# Reshaping a Nanobody Interface on Shikimate Kinase

The target is shikimate kinase from Bacillales, an enzyme that phosphorylates shikimate on the route to aromatic amino acids. The binder is a nanobody. No measured affinities support the outcomes given here: they are computed, and so are the structures.

Target sequence: MANIFFIGFMGTGKSTVGRALTERIGWKFIDTDQEIVRREKRSIPEIFASQGEAYYRELESQVIADVARNDNQVVTTGGGAVLRRENLCHMRKNGFIISLHATPEAIIERVRNQSDRPLLQQGELTEQVHRLLRERAGLYDQADLIIDTTTLTVREIVEQILRAPNVPLR

Starting design: EVQLQASGGGLVQPGGSLRLSCAASGISVSLLEVSWYRQAPGKQREVVATITSSGRTNYQDSVEGRFTISRDMAKNTVYLQMNSLKPEDTAVYFCNAIMLFDSLYNYWGQGTQVTVSS

Modelled complex:
Amino acid sequence: MANIFFIGFMGTGKSTVGRALTERIGWKFIDTDQEIVRREKRSIPEIFASQGEAYYRELESQVIADVARNDNQVVTTGGGAVLRRENLCHMRKNGFIISLHATPEAIIERVRNQSDRPLLQQGELTEQVHRLLRERAGLYDQADLIIDTTTLTVREIVEQILRAPNVPLR
Amino acid sequence: EVQLQASGGGLVQPGGSLRLSCAASGISVSLLEVSWYRQAPGKQREVVATITSSGRTNYQDSVEGRFTISRDMAKNTVYLQMNSLKPEDTAVYFCNAIMLFDSLYNYWGQGTQVTVSS
Repeated sequence: MANIFFIGFMGTGKSTVGRALTERIGWKFIDTDQEIVRREKRSIPEIFASQGEAYYRELESQVIADVARNDNQVVTTGGGAVLRRENLCHMRKNGFIISLHATPEAIIERVRNQSDRPLLQQGELTEQVHRLLRERAGLYDQADLIIDTTTLTVREIVEQILRAPNVPLR
Repeated sequence: EVQLQASGGGLVQPGGSLRLSCAASGISVSLLEVSWYRQAPGKQREVVATITSSGRTNYQDSVEGRFTISRDMAKNTVYLQMNSLKPEDTAVYFCNAIMLFDSLYNYWGQGTQVTVSS
């Protein structure tokens, strides 16, 4: 059993940390949203707009199930992968689940910096982040290891993972 | 591919009106927070008005009461109705859209020139 799955809300650093960990341990890197896009030949927003969220969530679950049958992978999942219990079940069968957390304030700051746009007021993004975090309360706790990334560098986070007990390293 | 097409700019006299359009393709405007931005020569780009995915609106103080942001779900388009235009409103206007879902998706339309001159 030799997969590492990252779960977490947007802006917690899943992709950055996942890629850095992959470089350290030499495993294959998989992003489940990139895999969905590759299979569907459409962007996630296009899938959502044409066939809705439920259809996207089914594609997400299919990709997670398929990926979980392989070994020696660092897998990053979408922020909503935790919404379906079956996804967590597939990850647990053949992997170690790492949840990345951050404070709402840190998430908002990181997401704002990604947009590269002036804002009319910051309350709208703030309200949406808080709403989603409330709706998903507790769901990101379903992991073998939880790391708060708020004040940590990518290097520090990777070092914590590498030193953690029961992480399936070779 | 998700795209935004901004249009409706032009030359207008002070006190006049224009309606800008931001037509979205590849995604429903009901999923988007759409903002109108403007940039005058030599100035920084500034946000003018925003409509959230739930339909809540916000305006820059200098345009509140004169500009109205709205959307038409059937045409998948966001409008900026600009009334009582002033020379100070002269700028290139841009629409921007974001979708906050499992990630932030961010899109910019091309600009449309608005010129208010006597």

Residues are numbered sequentially along each chain as shown, not by an antibody scheme.

In the model, the starting design leans on the target mostly through its third loop, CDR3. The binder's Asp102 forms salt bridges with the target's Arg57 and Arg136 and a hydrogen bond to the backbone of Gly80. Around it, Met99, Leu100, Phe101, Leu104 and Tyr105 rest against largely nonpolar surface, including the target's Met10, Pro45, Phe48 and Val111. To one side, the binder's Glu33 pairs with the target's Arg117, and Arg56 with Glu127.

Each step below tests changes on the current lead, the best design so far. They are carried forward only if the result is predicted to be better.

## Step 1: Thr52→Glu + Asn58→Asp

Both changes fall in CDR2. In the starting design, Thr52 rests against the target's Glu124, while Asn58 touches Leu120 and hydrogen-bonds to Gln121 and Glu124. Put simply, Thr52→Glu + Asn58→Asp is predicted to make this binder stick to the target about as tightly as before, so the lead is unchanged. Glu52 still lies against Glu124, now with like charges close together, and Asp58 makes only slight contact with Leu120 and Gln121. Asn58's hydrogen bonds may therefore matter little, though the pair does not separate the two effects.

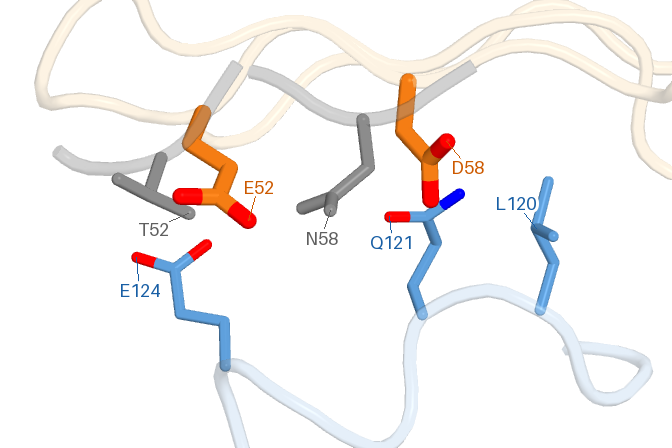
Thr52→Glu and Asn58→Asp near the target's Leu120, Gln121 and Glu124, with the old side chains in gray, the new in orange and the target in blue. In every panel, a dashed line is a polar contact in that particular model; the text counts only contacts that most of the models share.

## Step 2: Asn58→Glu + Leu100→Gly

Asn58 has the contacts just described. Leu100, in CDR3, sits against the target's Met10, Leu125 and Gln128. It is Asn58→Glu + Leu100→Gly that is being evaluated, and the resulting binder is predicted to be far looser than the current lead, which stands. The model does not place the variant reliably, so no new contacts can be read. A likely factor is that glycine has no side chain to fill Leu100's place, but Glu58 could also contribute.

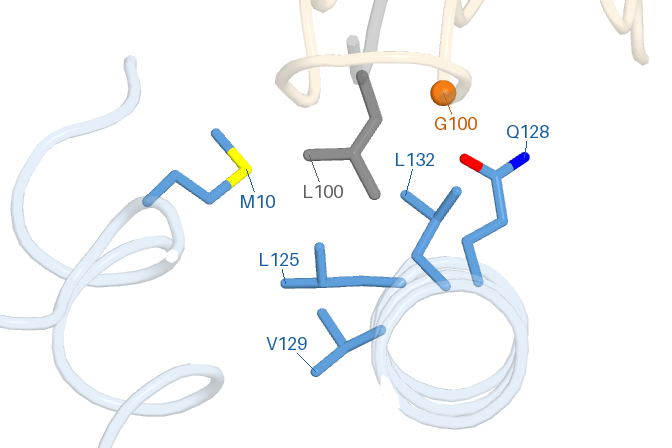
Leu100→Gly beside the target's Met10, Leu125, Gln128, Val129 and Leu132.

## Step 3: Leu100→Ile + Ser103→Leu

Leu100 is changed again, this time to a side chain of the same size but different branching. Its neighbor Ser103 only grazes the target's Met10. As a variant of the current lead, Leu100→Ile + Ser103→Leu is predicted to be a weaker binder of the target, and it is set aside. Its modelled position is too uncertain to list contacts. Leucine is much bulkier than serine, so crowding at 103 is possible, but the pair does not show which change is responsible.

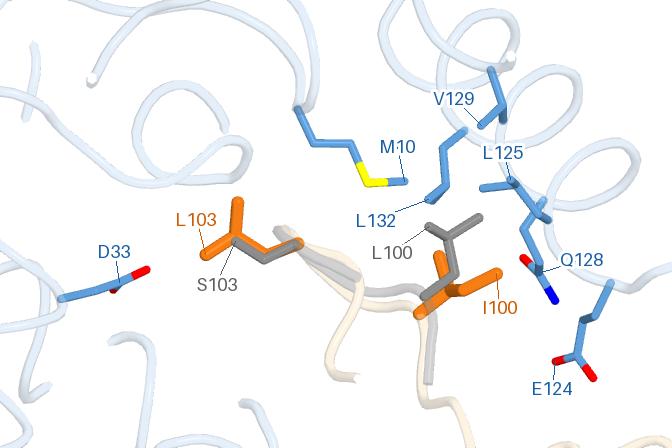
Leu100→Ile and Ser103→Leu near the target's Met10, Leu125, Gln128 and Leu132.

## Step 4: Phe101→Leu + Asp102→Gly

Phe101 lies against the target's Phe48, Glu53, Tyr56 and Arg57. Asp102 makes the salt bridges with Arg57 and Arg136, touches Gly79 and hydrogen-bonds to the backbone of Gly80. Substitution set Phe101→Leu + Asp102→Gly; predicted standing against the current lead: far below it. The lead stays. No dependable pose emerges for the variant. Glycine cannot supply the negative charge that faced two arginines, which probably hurts, although the loss of the aromatic ring is tested at the same time.

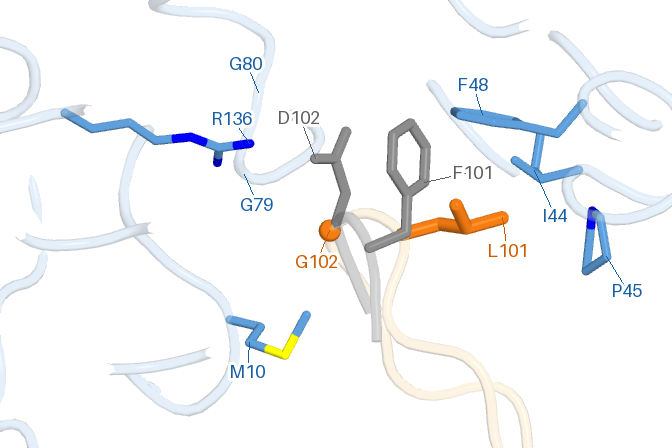
Phe101→Leu and Asp102→Gly near the target's Phe48, Gly79, Gly80 and Arg136.

## Step 5: Phe101→Val + Leu104→Asp

Phe101 has the contacts given in Step 4, and Leu104 sits against the target's Val111 and Ser115. Put simply, Phe101→Val + Leu104→Asp is predicted to make this binder stick to the target much less tightly, and neither change is kept. The model gives no trustworthy placement to compare. Aspartate puts a charge where a nonpolar side chain met Val111, a plausible cost, but the smaller Val101 may share the blame.

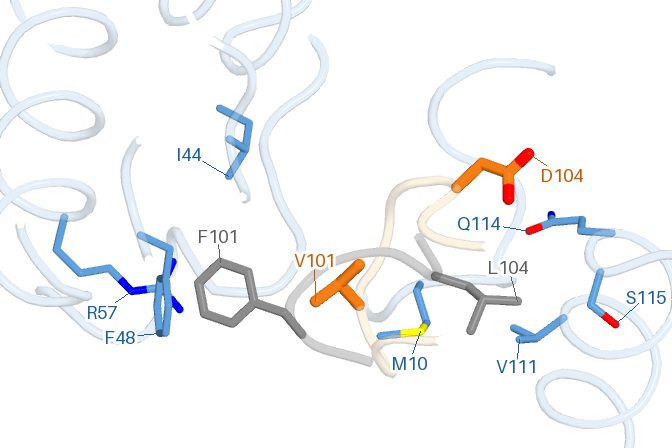
Phe101→Val and Leu104→Asp, laid onto the earlier design's pose, near the target's Phe48, Arg57, Val111 and Ser115.

## Step 6: Asp102→Ser + Leu104→Ser

Asp102 bridges the target's Arg57 and Arg136, and Leu104 covers Val111 and Ser115. Both become serine, which is small, polar and uncharged. It is Asp102→Ser + Leu104→Ser that is being evaluated, and the resulting binder is predicted to be much looser than the current lead, which remains in place. The variant's contacts cannot be read with confidence. The pair removes a charge and a nonpolar side chain together; either loss could plausibly matter, and the step cannot apportion them.

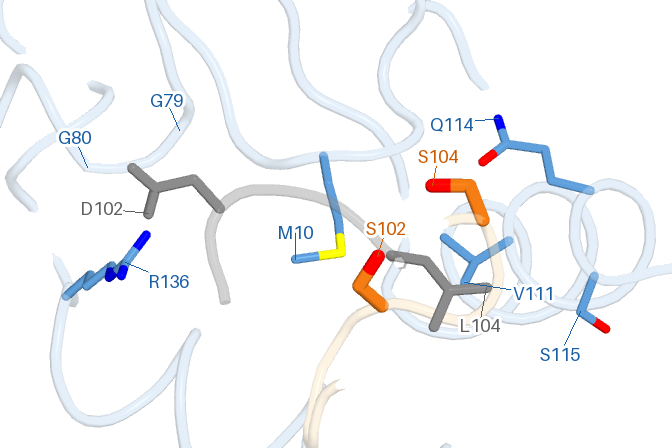
Asp102→Ser and Leu104→Ser, laid onto the earlier design's pose, near the target's Gly79, Gly80, Val111 and Arg136.

## Step 7: Thr50→Val + Tyr105→Phe

Thr50, in CDR2, only brushes the target's Leu120 and Glu124. Tyr105, in CDR3, rests on Ile44 and Pro45. As a variant of the current lead, Thr50→Val + Tyr105→Phe is predicted to be an equally effective binder, so the lead does not change. Val50 now touches Gln121, Phe105 keeps both of its neighbors, and the binder's Ser53 gains a hydrogen bond to Glu124. Tyrosine's hydroxyl is probably not essential at 105, since the aromatic ring alone preserves the contacts.

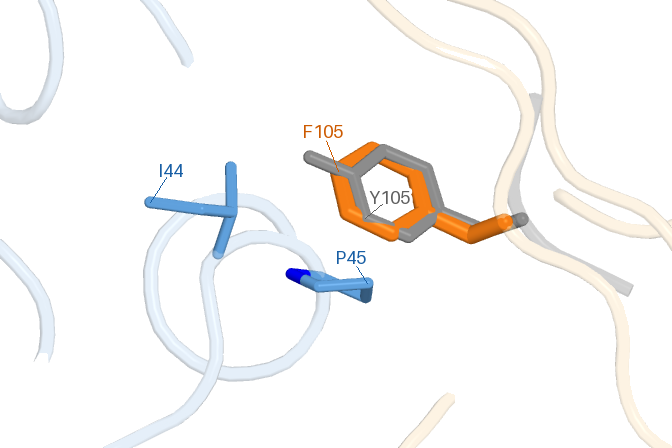
Tyr105→Phe against the target's Ile44 and Pro45.

## Step 8: Met99→Glu + Asp102→Gln

Met99 sits on the target's Pro45 and Phe48, and Asp102 holds its salt bridges with Arg57 and Arg136. Substitution set Met99→Glu + Asp102→Gln; predicted standing against the current lead: far below it. The lead is retained. The modelled complex is not settled enough to show what the new side chains touch. Glutamine is polar but uncharged, so it cannot replace the aspartate's salt bridges, a likely cost; the new charge at 99 may add to it.

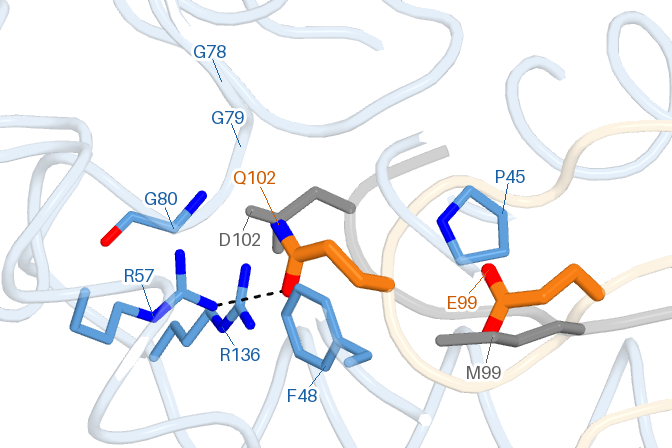
Met99→Glu and Asp102→Gln near the target's Pro45, Phe48, Arg57 and Arg136.

## Step 9: Asn58→Tyr + Tyr59→Val

Asn58 touches the target's Leu120 and hydrogen-bonds to Gln121 and Glu124; its neighbor Tyr59 makes slight contact with Leu120. Put simply, Asn58→Tyr + Tyr59→Val is predicted to make this binder stick to the target just as before, and the lead carries on unaltered. Tyr58 lies against Leu120 and Gln121 without the old hydrogen bonds, Val59 still only grazes Leu120, and the binder's Asn96 now rests on Arg117. As in Step 1, Asn58's hydrogen bonds appear dispensable.

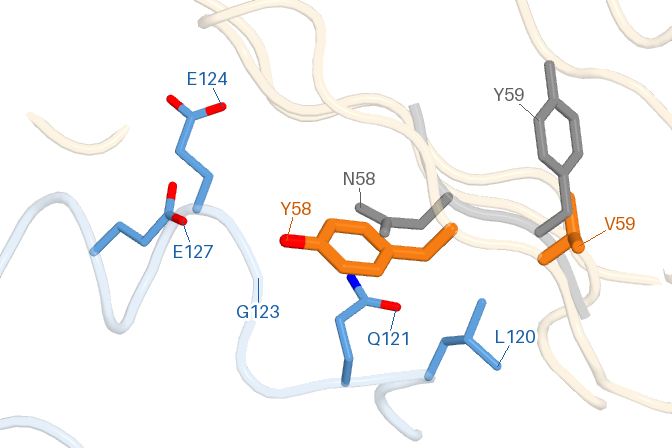
Asn58→Tyr and Tyr59→Val near the target's Leu120, Gln121 and Glu124.

## Step 10: Asn96→Gln + Leu100→His

Asn96, in CDR3, hydrogen-bonds to the target's Arg117. Leu100 lies against Met10, Leu125 and Gln128. It is Asn96→Gln + Leu100→His that is being evaluated, and the resulting binder is predicted to be far looser than the current lead, which is kept. No firm pose is available for the variant. Histidine is more polar than leucine and probably suits Met10 and Leu125 less well, but the longer side chain at 96 was not tested separately.

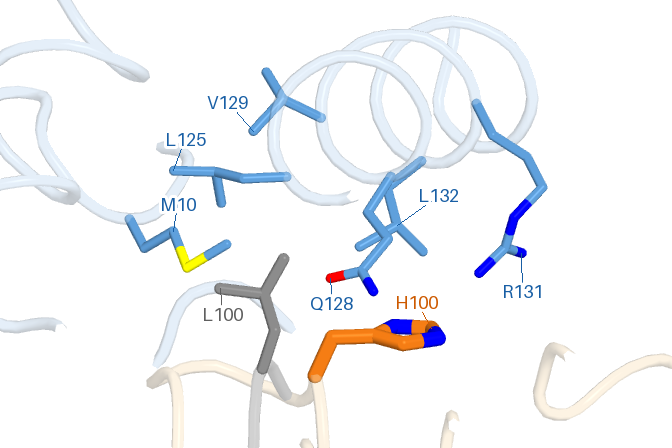
Leu100→His near the target's Met10, Leu125, Gln128 and Leu132.

## Step 11: Ser53→Thr + Asn96→Gln

Ser53, in CDR2, has no steady contact with the target, and Asn96 hydrogen-bonds to Arg117. As a variant of the current lead, Ser53→Thr + Asn96→Gln is predicted to be a stronger binder of the target. Both changes are carried forward in a new lead. Thr53 hydrogen-bonds to Glu124 through both backbone and side chain. Gln96 keeps Arg117 and adds a hydrogen bond to the backbone of Ser115. Elsewhere, the binder's Glu33 and Thr52 gain hydrogen bonds at Glu124 and Leu104 reaches Gln114, while Tyr37 and Val47 lose their contacts with Pro118 and Leu120. The longer Gln96 plausibly helps by reaching a second partner, but the credit belongs to the pair.

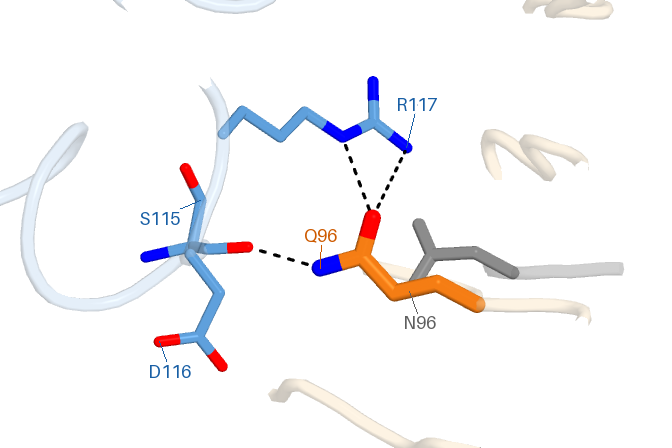
Asn96→Gln near the target's Ser115, Asp116 and Arg117.

## Step 12: Gln96→Glu + Leu104→Pro

In the new lead, Gln96 hydrogen-bonds to Arg117 and to the backbone of Ser115, while Leu104 rests on Gln114 and Ser115. Substitution set Gln96→Glu + Leu104→Pro; predicted standing against the current lead: far below it. Neither change is adopted. The model leaves the variant's position unresolved. Proline is smaller than leucine and stiffens the backbone, which may disturb CDR3; whether Glu96 harms or helps cannot be told.

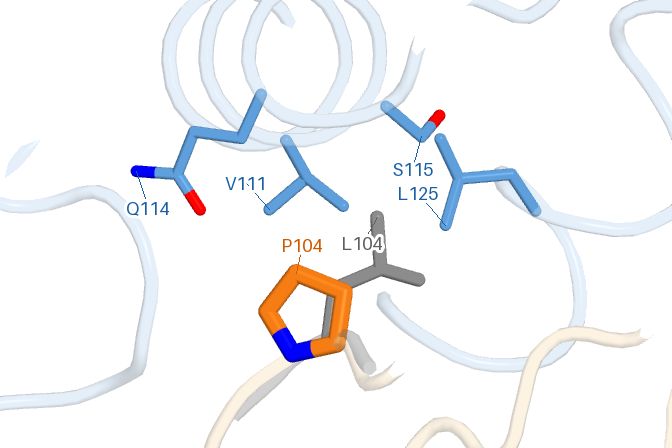
Leu104→Pro near the target's Val111, Gln114, Ser115 and Leu125.

## Step 13: Leu32→Thr + Leu100→Ile

Leu32, in CDR1, has no steady contact with the target. Leu100 sits against Met10, Leu125 and Gln128. Put simply, Leu32→Thr + Leu100→Ile is predicted to make this binder stick to the target much more tightly, and both changes enter the lead. Thr32 still touches nothing steadily, and Ile100 keeps Met10 and Gln128 but not Leu125. Elsewhere, the binder's Gly26 gains a backbone-to-backbone hydrogen bond with Glu46, Glu33 rests on Glu124 and Ile98 reaches Ser115. Ile100 preserves a nonpolar side chain, but the contacts do not fully explain so large a gain.

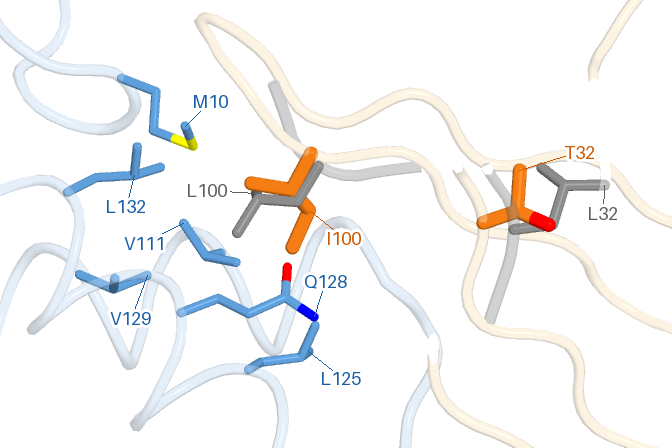
Leu32→Thr and Leu100→Ile near the target's Met10, Leu125, Gln128 and Leu132.

## Step 14: Glu33→Tyr + Asp102→Asn

Glu33, in CDR1, pairs with the target's Arg117 and lies near Glu124, a like charge. Asp102 still bridges Arg57 and Arg136. It is Glu33→Tyr + Asp102→Asn that is being evaluated, and the resulting binder is predicted to be looser than the current lead, which stands. Tyr33 rests on Glu124 and hydrogen-bonds to Gln128. Asn102 hydrogen-bonds to Asp33, Arg57, Glu60 and the backbone of Gly80. These new bonds probably do not repay the salt bridges lost at both positions.

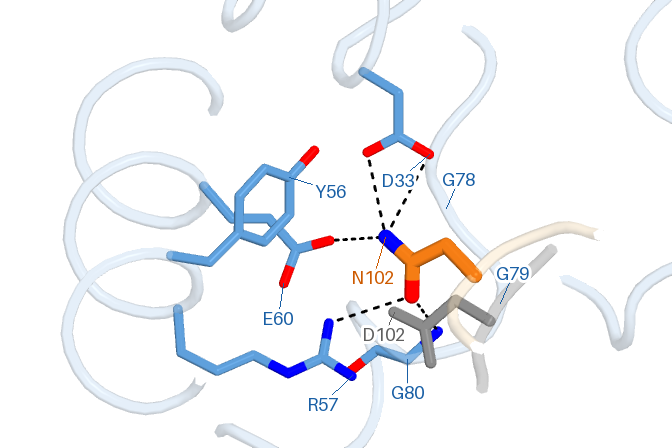
Asp102→Asn near the target's Asp33, Arg57, Glu60 and Gly80.

## Step 15: Arg56→Ser + Leu104→Lys

Arg56, in CDR2, barely reaches the target's Glu127 in this lead, while Leu104 covers Val111, Gln114 and Ser115. As a variant of the current lead, Arg56→Ser + Leu104→Lys is predicted to be a far weaker binder, and it is dropped. Ser56 has no steady contact. Lys104 stays on Val111 and hydrogen-bonds to its backbone, but loses Gln114 and Ser115. The binder's Gln96 and Ile98 also let go of Ser115, and Val47 of Gln121. A charged lysine is probably a poor substitute for leucine here.

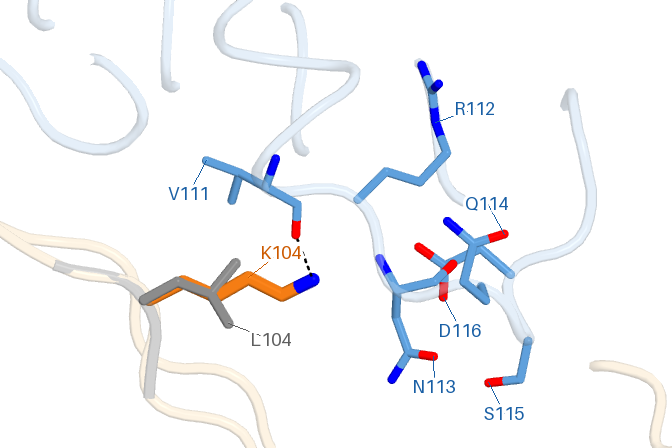
Leu104→Lys near the target's Val111, Gln114 and Ser115.

## Step 16: Asp102→Trp + Leu104→His

Asp102 bridges the target's Arg57 and Arg136, and Leu104 lies against Val111, Gln114 and Ser115. Substitution set Asp102→Trp + Leu104→His; predicted standing against the current lead: far below it. The lead holds. The variant has no well-defined modelled pose. Tryptophan is large and uncharged, so it probably cannot do the aspartate's work beside two arginines, though His104 is an equally untested suspect.

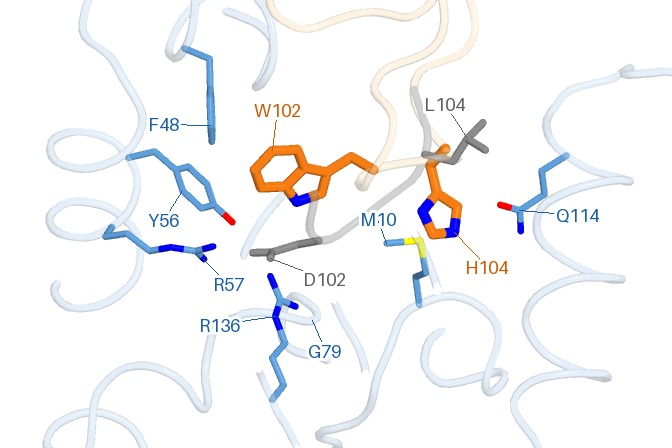
Asp102→Trp and Leu104→His, laid onto the earlier design's pose, near the target's Phe48, Arg57, Gln114 and Arg136.

## Step 17: Thr50→Ser + Phe101→Ile

Thr50 only brushes the target's Gln121, and Phe101 in this lead rests on Phe48 and Tyr56. Put simply, Thr50→Ser + Phe101→Ile is predicted to make this binder stick to the target more tightly, and both changes are carried forward. Ser50 has no steady contact, and Ile101 keeps Phe48 but gives up Tyr56. The contacts shrink rather than grow, so they do not explain the gain.

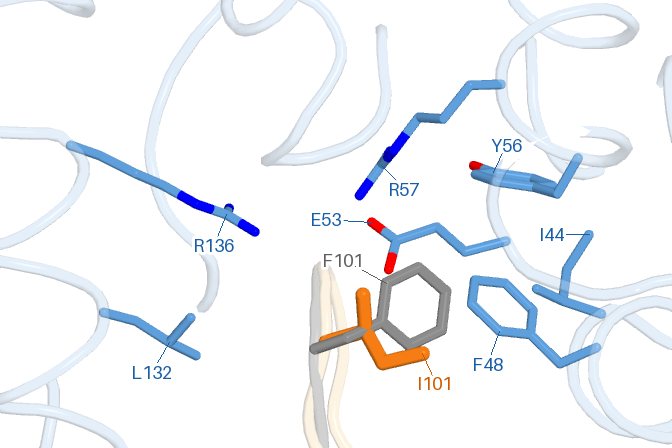
Phe101→Ile near the target's Phe48, Tyr56, Arg57 and Arg136.

## Step 18: Ile27→Val + Ser103→Gly

Ile27, in CDR1, sits on the target's Pro45, and Ser103 only grazes Met10. It is Ile27→Val + Ser103→Gly that is being evaluated, and the resulting binder is predicted to be looser than the current lead, so neither change is kept. Val27 still touches Pro45 and Gly103 still grazes Met10, so the contacts do not account for the loss. Glycine may make the loop more flexible, but that is only a possibility.

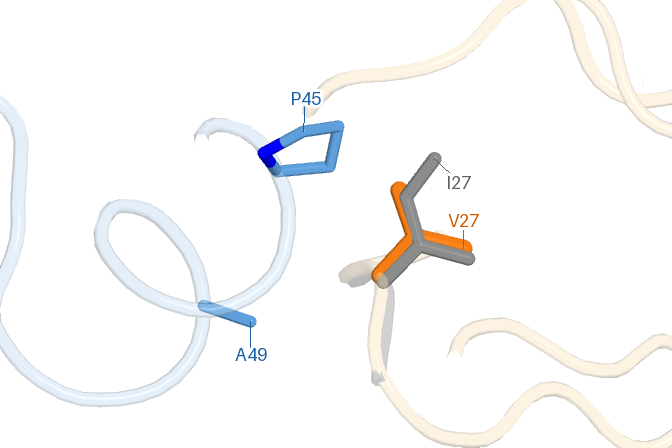
Ile27→Val near the target's Pro45 and Ala49.

## The final design

The best design overall is the lead from Step 17. It differs from the start by Leu32→Thr, Thr50→Ser, Ser53→Thr, Asn96→Gln, Leu100→Ile and Phe101→Ile, and it is predicted to bind far more tightly than the starting design.

Final design: EVQLQASGGGLVQPGGSLRLSCAASGISVSLTEVSWYRQAPGKQREVVASITTSGRTNYQDSVEGRFTISRDMAKNTVYLQMNSLKPEDTAVYFCQAIMIIDSLYNYWGQGTQVTVSS

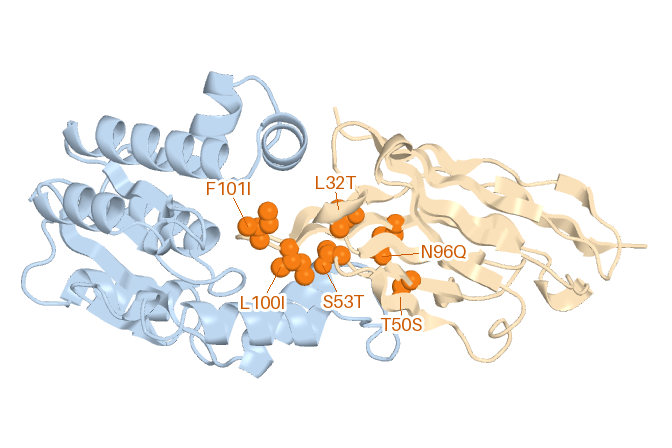
The whole final complex, with the target in pale blue, the binder in pale orange and the side chains that differ from the start as orange spheres.

## What this target wants from a binder

The predictions favor a negatively charged side chain at 102, facing the target's Arg57 and Arg136. Glycine, serine, glutamine, asparagine and tryptophan all appear there in losing sets. Each had a partner change, so the case is consistent rather than proven.

At 104, they favor leucine against Val111, Gln114 and Ser115. Sets with aspartate, serine, proline, lysine or histidine there all fall far short, again never alone. Charged, polar or backbone-stiffening replacements are best avoided.

At 100, a branched nonpolar side chain looks suitable beside Met10 and Gln128. Isoleucine belongs to one losing set and one strongly winning set, while the glycine and histidine sets do badly. At 101, isoleucine on Phe48 is part of a winning pair; leucine and valine were tried only beside changes at 102 or 104, so they remain unjudged.

Glutamine at 96 can serve both Arg117 and the backbone of Ser115, but it does not rescue a set with histidine at 100. Glu33, opposite Arg117, is worth keeping, with the caution that its one replacement came with a change at 102. The same caution covers Met99 on Pro45 and Phe48, where the glutamate set fails.

Other positions are more forgiving. An aromatic ring at 105 suffices against Ile44 and Pro45, with or without the hydroxyl, and 58 accepts aspartate or tyrosine in sets that hold level. Such edge positions offer room to experiment, while the charge at 102 and the nonpolar side chain at 104 are the features the predictions most consistently favor preserving.